User: My target is a KfrA N-terminal DNA-binding domain-containing protein from Shewanella.

Target sequence: MRPIDHVLAAAKGIALKGQKPNVALIKSRVGANVPMPVIVQGIREFNAMSEEEWRGIEDSQPQAISKDKSAGVSLEALSKQVNAMQEYISQLESRISQLETQANKSE

Starting 80-residue minibinder: SRKRRRIRRKAERLKRELEEEYEMIVETREELTEELEEAKKSGDEELIERVKEIISIIEEIQERADRIAERIEEALAAVQ

Where is the site?

Advisor: The binder's two helices lie along the target's long C-terminal helix, against a hydrophobic stripe from Leu75 to Leu99 with polar edges. All structures and binding effects here are computed estimates that experiments would need to confirm.

User: Does Ala11Leu/Glu21Trp/Met24Glu in the binder disrupt association?

Advisor: No, predicted association improves. On the first helix, Leu11 settles against target Leu99. Glu21 touched only target Tyr88, whereas Trp21 also reaches Met85, Ile89 and Leu92. Glu24 largely gives up target Met85, and the pose shifts. Added hydrophobic burial probably helps, though no edit is isolated. This becomes the parent sequence.

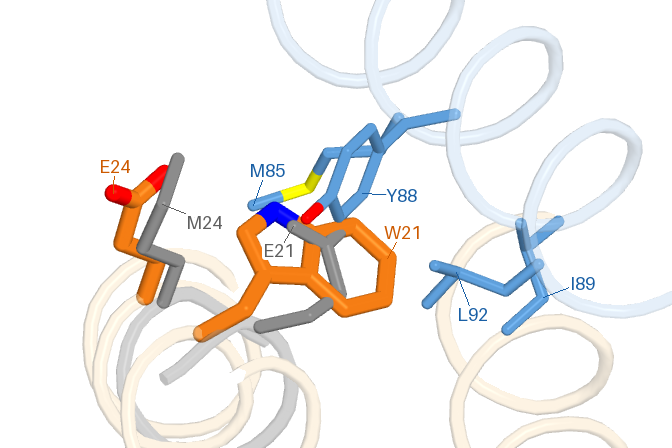
Glu21Trp and Met24Glu near target Met85, Tyr88, Ile89 and Leu92, with old side chains gray, new ones orange and target residues blue. In every panel, a dashed line is a polar contact in that particular model; the text goes by what most predictions agree on, which may be fewer bonds.

User: In the model, does Glu17Asp/Glu31Asp/Glu35His tighten or loosen the complex?

Advisor: Neither; the modelled complex is about as tight. The shorter acids keep the salt bridge to target Arg95 and the contact with Leu78. His35 adds a hydrogen bond to the target's Val73 backbone and touches Ser74 and Leu75, without net benefit. The parent sequence stays.

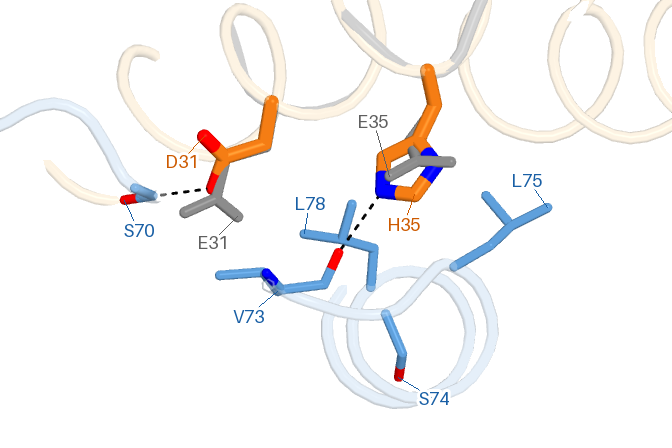
Glu35His and Glu31Asp near target Val73, Ser74, Leu75 and Leu78.

User: Is binding lost with Ile25Thr/Glu34Asp/Ala65Tyr?

Advisor: Predicted binding declines. Thr25 moves closer to target Met85, Asp34 makes no lasting contact, and Tyr65, like alanine, only grazes target Ile89. Binder Trp21 loses target Leu92, so the bulky tyrosine may unsettle nearby packing.

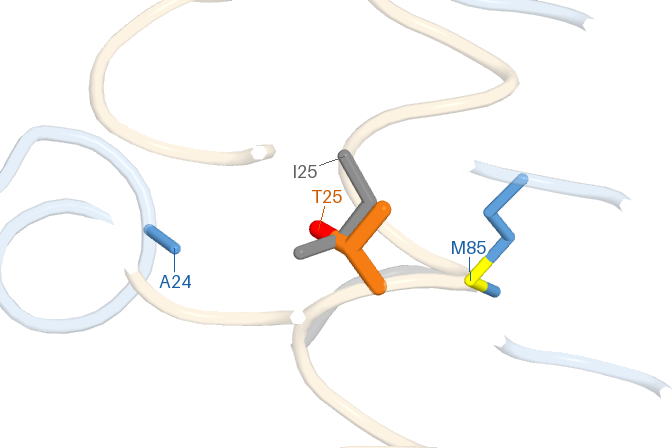
Ile25Thr near target Ala24 and Met85.

User: Should I expect Leu11Phe/Ile57Ser/Arg71Gln to leave binding intact, or change it?

Advisor: Expect a change for the worse. Phe11 adds contact with target Glu100, but on the second helix, small, polar Ser57 pulls away from target Val82 and Gln86. Gln71 replaces arginine's salt bridge to target Glu100 with a hydrogen bond and loses Ser97. Either loss could matter.

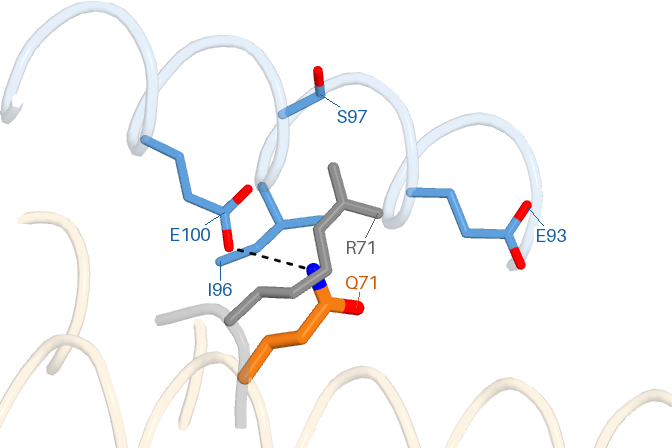
Arg71Gln near target Glu93, Ile96, Ser97 and Glu100.

User: Would Glu30Ala/Val51Thr/Ile58Leu be a stronger or weaker candidate?

Advisor: Neither; it is predicted to be equivalent. Binder position 30 is off the interface, while Thr51 and Leu58, similar in size to their predecessors, still meet target Leu75 and Val82. The edits are not kept.

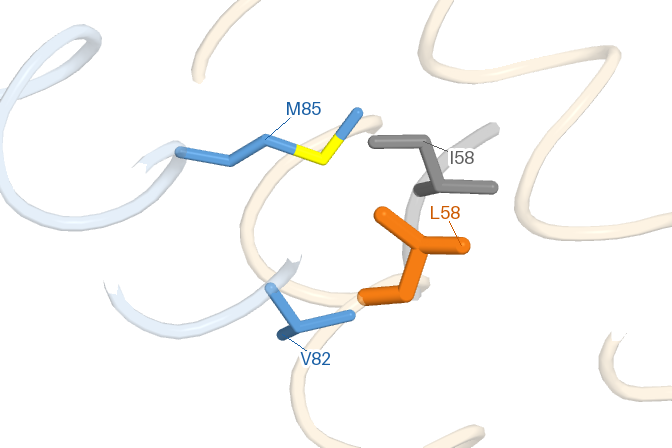
Ile58Leu near target Val82 and Met85.

User: Does Leu14Met/Trp21Ile/Val79Trp disrupt association?

Advisor: Yes, predicted association weakens. Met14 adds target Leu92 and Trp79 still meets target Ala103, but Ile21 keeps only Tyr88 of tryptophan's four partners, and the pose shifts. That patch probably needs a broader side chain.

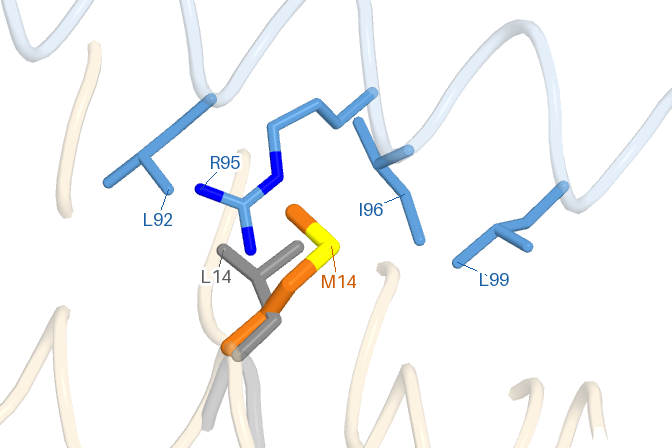
Leu14Met near target Leu92, Arg95, Ile96 and Leu99.

User: Does Lys10Pro/Arg64Met/Arg71Phe tighten or loosen the complex?

Advisor: It loosens the modelled complex greatly. Met64 and Phe71 still lie against the target, but the arginines' salt bridges to Glu93 and Glu100 disappear, as do their hydrogen bonds to Ser90 and Ser97. Pro10 still touches target Leu99 but may distort the binder's first helix.

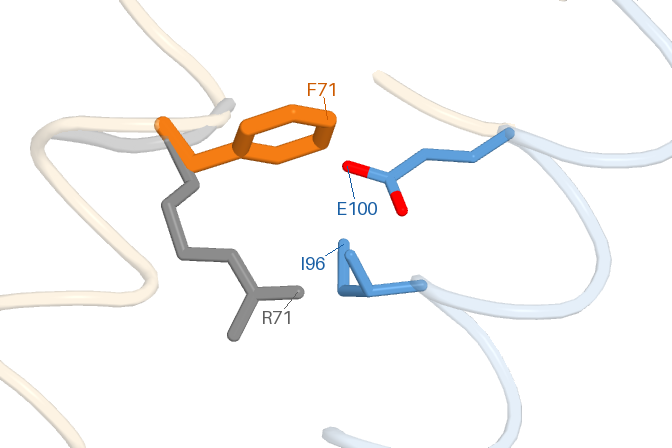
Arg71Phe near target Ile96 and Glu100.

User: Is binding lost with Leu14Lys/Ile61Leu/Ile68Leu?

Advisor: Binding is predicted to decline. Lys14 puts a positive charge beside target Arg95, where leucine sat, and binder Glu17 loses its salt bridge there. Both new leucines lose target Ile89. Repulsion and poorer fit are both plausible causes.

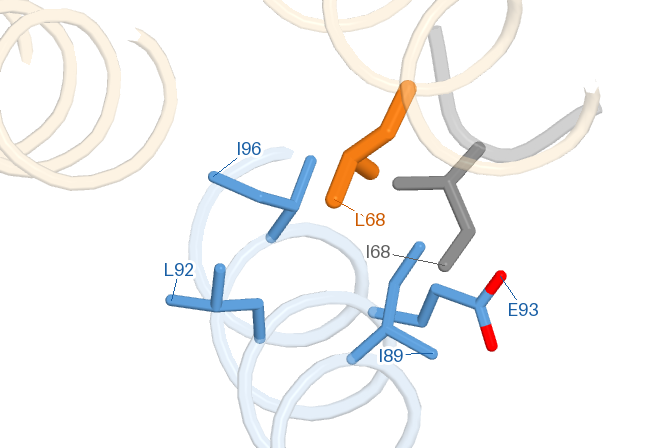
Ile68Leu near target Ile89, Leu92, Glu93 and Ile96.

User: Should I expect Arg4Lys/Glu35His/Ala78Ile to preserve binding, or change it?

Advisor: Expect a change for the better. Lys4 sits closer to target Ser106, His35 again bonds to the target's Val73 backbone, and Ile78 reaches target Ala103 and Glu107, which alanine did not. Both ends of the interface gain contacts, though His35 brought no net gain in its earlier combination. This is the new parent sequence.

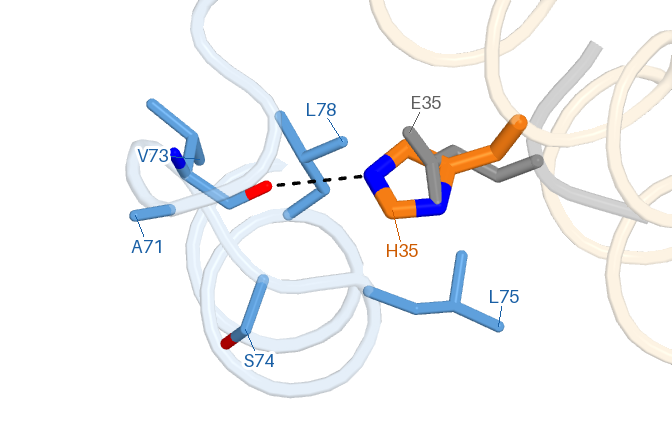
Glu35His near target Val73, Ser74, Leu75 and Leu78.

User: Would Arg13Ala/Ile58Leu/Ala65Gly be a stronger or weaker candidate?

Advisor: Weaker, by prediction. Ala13 removes a like charge near target Arg95, but Leu58 withdraws from target Val82 and Met85. Gly65 still only brushes target Ile89. Since Leu58 was tolerated earlier, glycine's tendency to destabilize helices may contribute.

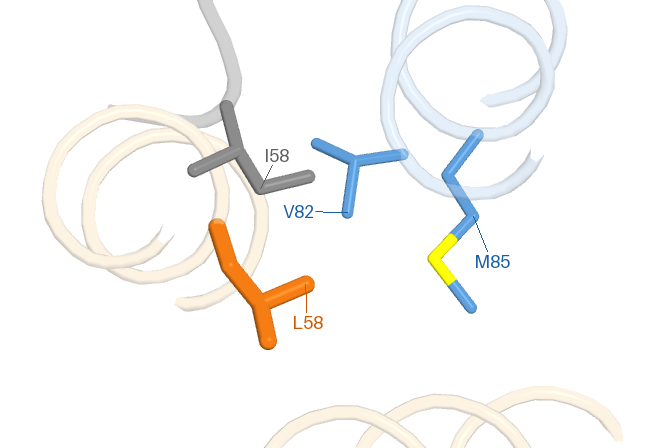
Ile58Leu near target Val82 and Met85.

User: Does Leu11His/Glu23Gln/Ile78Val disrupt association?

Advisor: Yes, severely in the model. His11 puts a polar ring against target Leu99, and the shorter Val78 loses target Ala103 and Glu107. Gln23 gives up only a glancing contact. Binder Lys4 and Val79 also lose their partners, suggesting that this end comes loose.

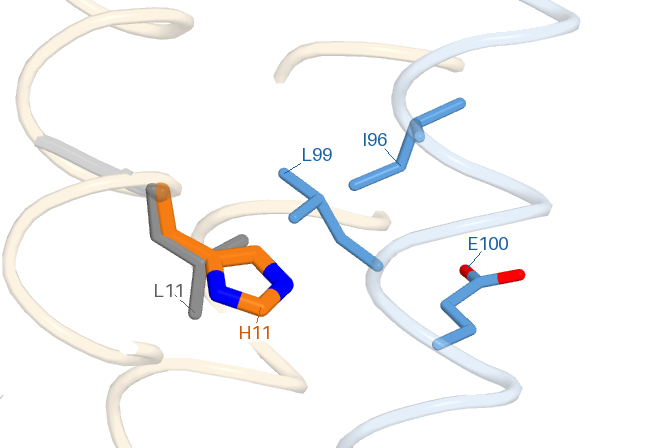
Leu11His near target Ile96, Leu99 and Glu100.

User: Does Glu17His/Trp21Phe/Glu30Leu tighten or loosen the complex?

Advisor: Neither; the prediction hardly changes. His17 loses the salt bridge to target Arg95, which thus seems dispensable. Phe21 keeps target Met85, Tyr88 and Ile89, while binder Leu14 picks up Leu92. Leu30 stays off the interface. The parent sequence stands.

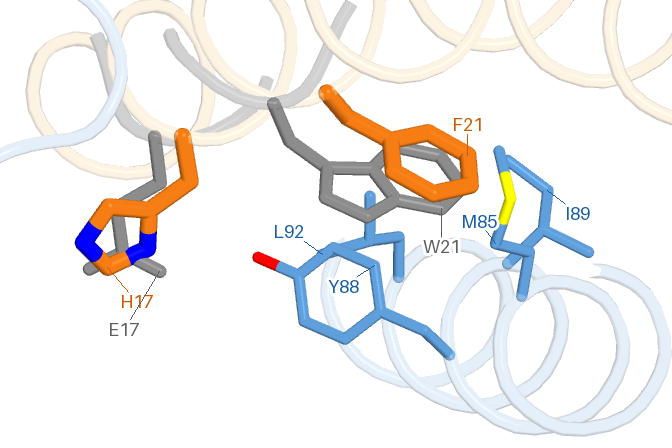
Trp21Phe and Glu17His near target Met85, Tyr88, Ile89 and Leu92.

User: Is binding lost with Ile7Trp/Leu18Ile/Glu30Trp?

Advisor: Predicted binding falls sharply. Trp7 adds a hydrogen bond to target Gln102 and touches Ser106, Ile18 moves closer to target Leu92, and Trp30 makes no steady contact. However, binder Lys4 loses target Ser106 and binder Ile78 loses target Ala103. Trp7 may crowd them, though the contacts hardly explain so large a drop.

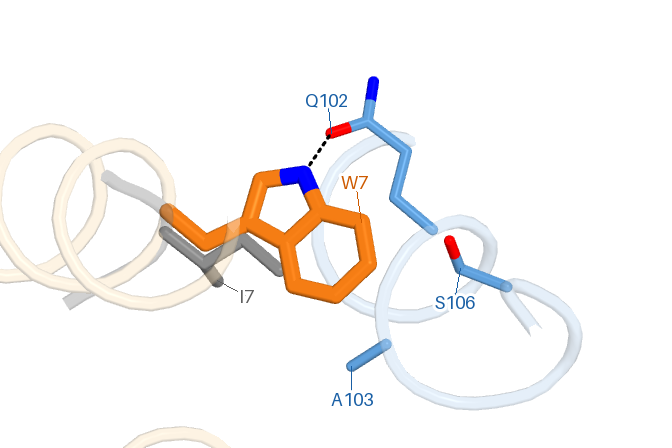
Ile7Trp near target Gln102, Ala103 and Ser106.

User: Should I expect Glu17Asp/Glu31Leu/Val51Thr to preserve binding, or change it?

Advisor: Expect it to stay intact. Asp17 still pairs with target Arg95, Leu31 keeps target Leu78 but loses Val73, and Thr51 eases away from target Leu75. These positions seem forgiving, and the parent sequence remains.

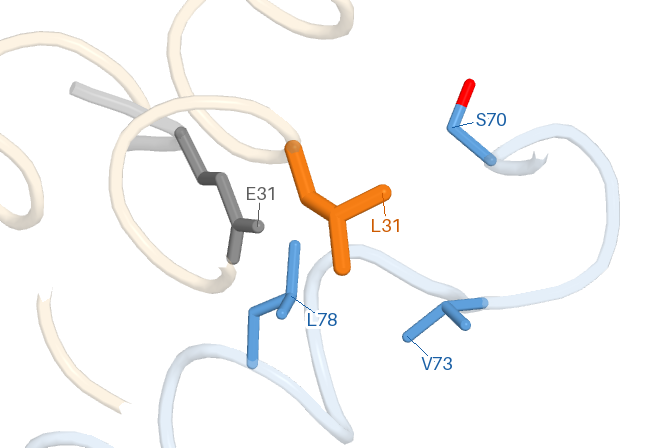
Glu31Leu near target Ser70, Val73 and Leu78.

User: Would Glu30Pro/Glu34Gly/Ile57Phe be a stronger or weaker candidate?

Advisor: Neither; it looks equivalent in the model. Pro30 and Gly34 are off the interface and tolerated, despite being poor helix formers. Phe57 only skims target Val82 and Gln86, as Ser57 did, so that lost contact alone may not explain the earlier decline. Nothing carries forward.

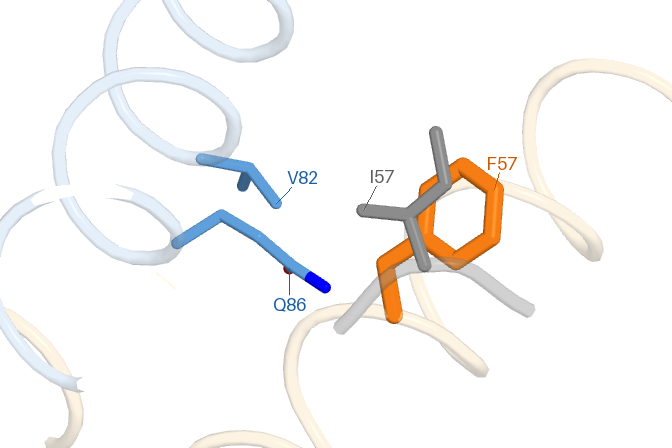
Ile57Phe near target Val82 and Gln86.

User: Does Thr28Met/Arg64Leu/Ile72Val disrupt association?

Advisor: Yes, predicted association weakens. Met28 trades a hydrogen bond to target Gln81 for packing against Leu78, Gln81 and Val82, and Val72 keeps target Ile96. Leu64 loses arginine's bonds to target Ser90 and Glu93. That is the likelier cost, since the preceding variant lost the Gln81 bond harmlessly.

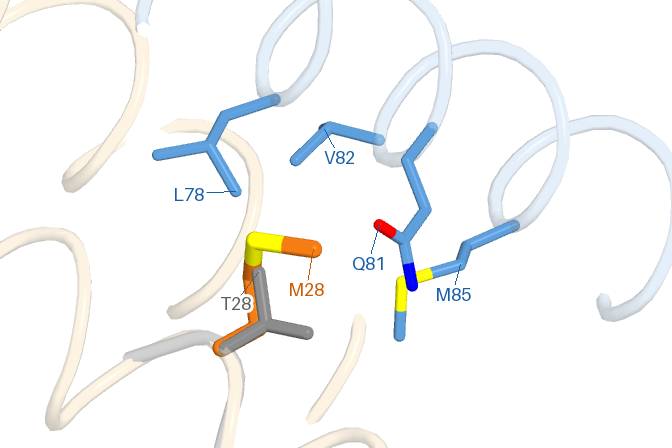
Thr28Met near target Leu78, Gln81, Val82 and Met85.

User: Which design is best overall?

Advisor: The parent sequence carrying Arg4Lys/Ala11Leu/Glu21Trp/Met24Glu/Glu35His/Ala78Ile, which is predicted to bind better than the start, with a confidently modelled interface.

Final sequence: SRKKRRIRRKLERLKRELEEWYEEIVETREELTEHLEEAKKSGDEELIERVKEIISIIEEIQERADRIAERIEEALAIVQ

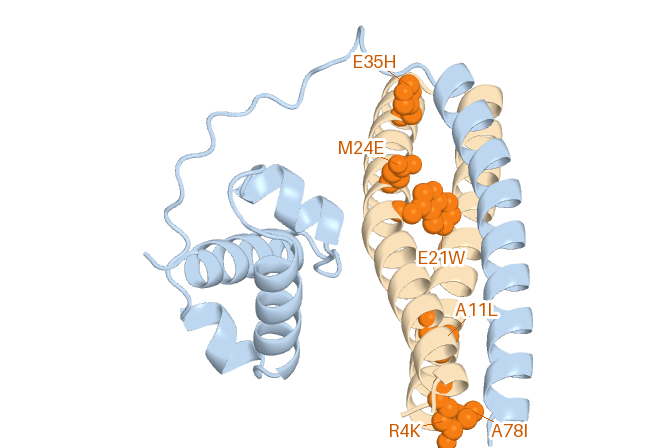
The whole final complex, target pale blue and binder pale orange, with side chains that differ from the start as orange spheres.

User: What does this target want from a binder?

Advisor: The predictions favor hydrophobic cover along its helix, although grouped edits leave individual roles uncertain. That means an aromatic at binder position 21 against target Met85, Tyr88 and Ile89, leucines at 11 and 14 against Leu99 and Ile96, and aliphatic side chains at 54, 58, 61, 68 and 72 along the stripe. Binder Ile7 and Ile78 suit the end near target Ala103.

At the polar edge, they favor binder Arg64 and Arg71, paired with target Glu93 and Glu100. Binder positions 17, 30, 31 and 51 tolerate the changes tried. The variants predicted to be weaker suggest avoiding loss of either arginine, histidine at 11, lysine at 14, tryptophan at 7, proline at 10, valine at 78, and glycine or tyrosine at 65.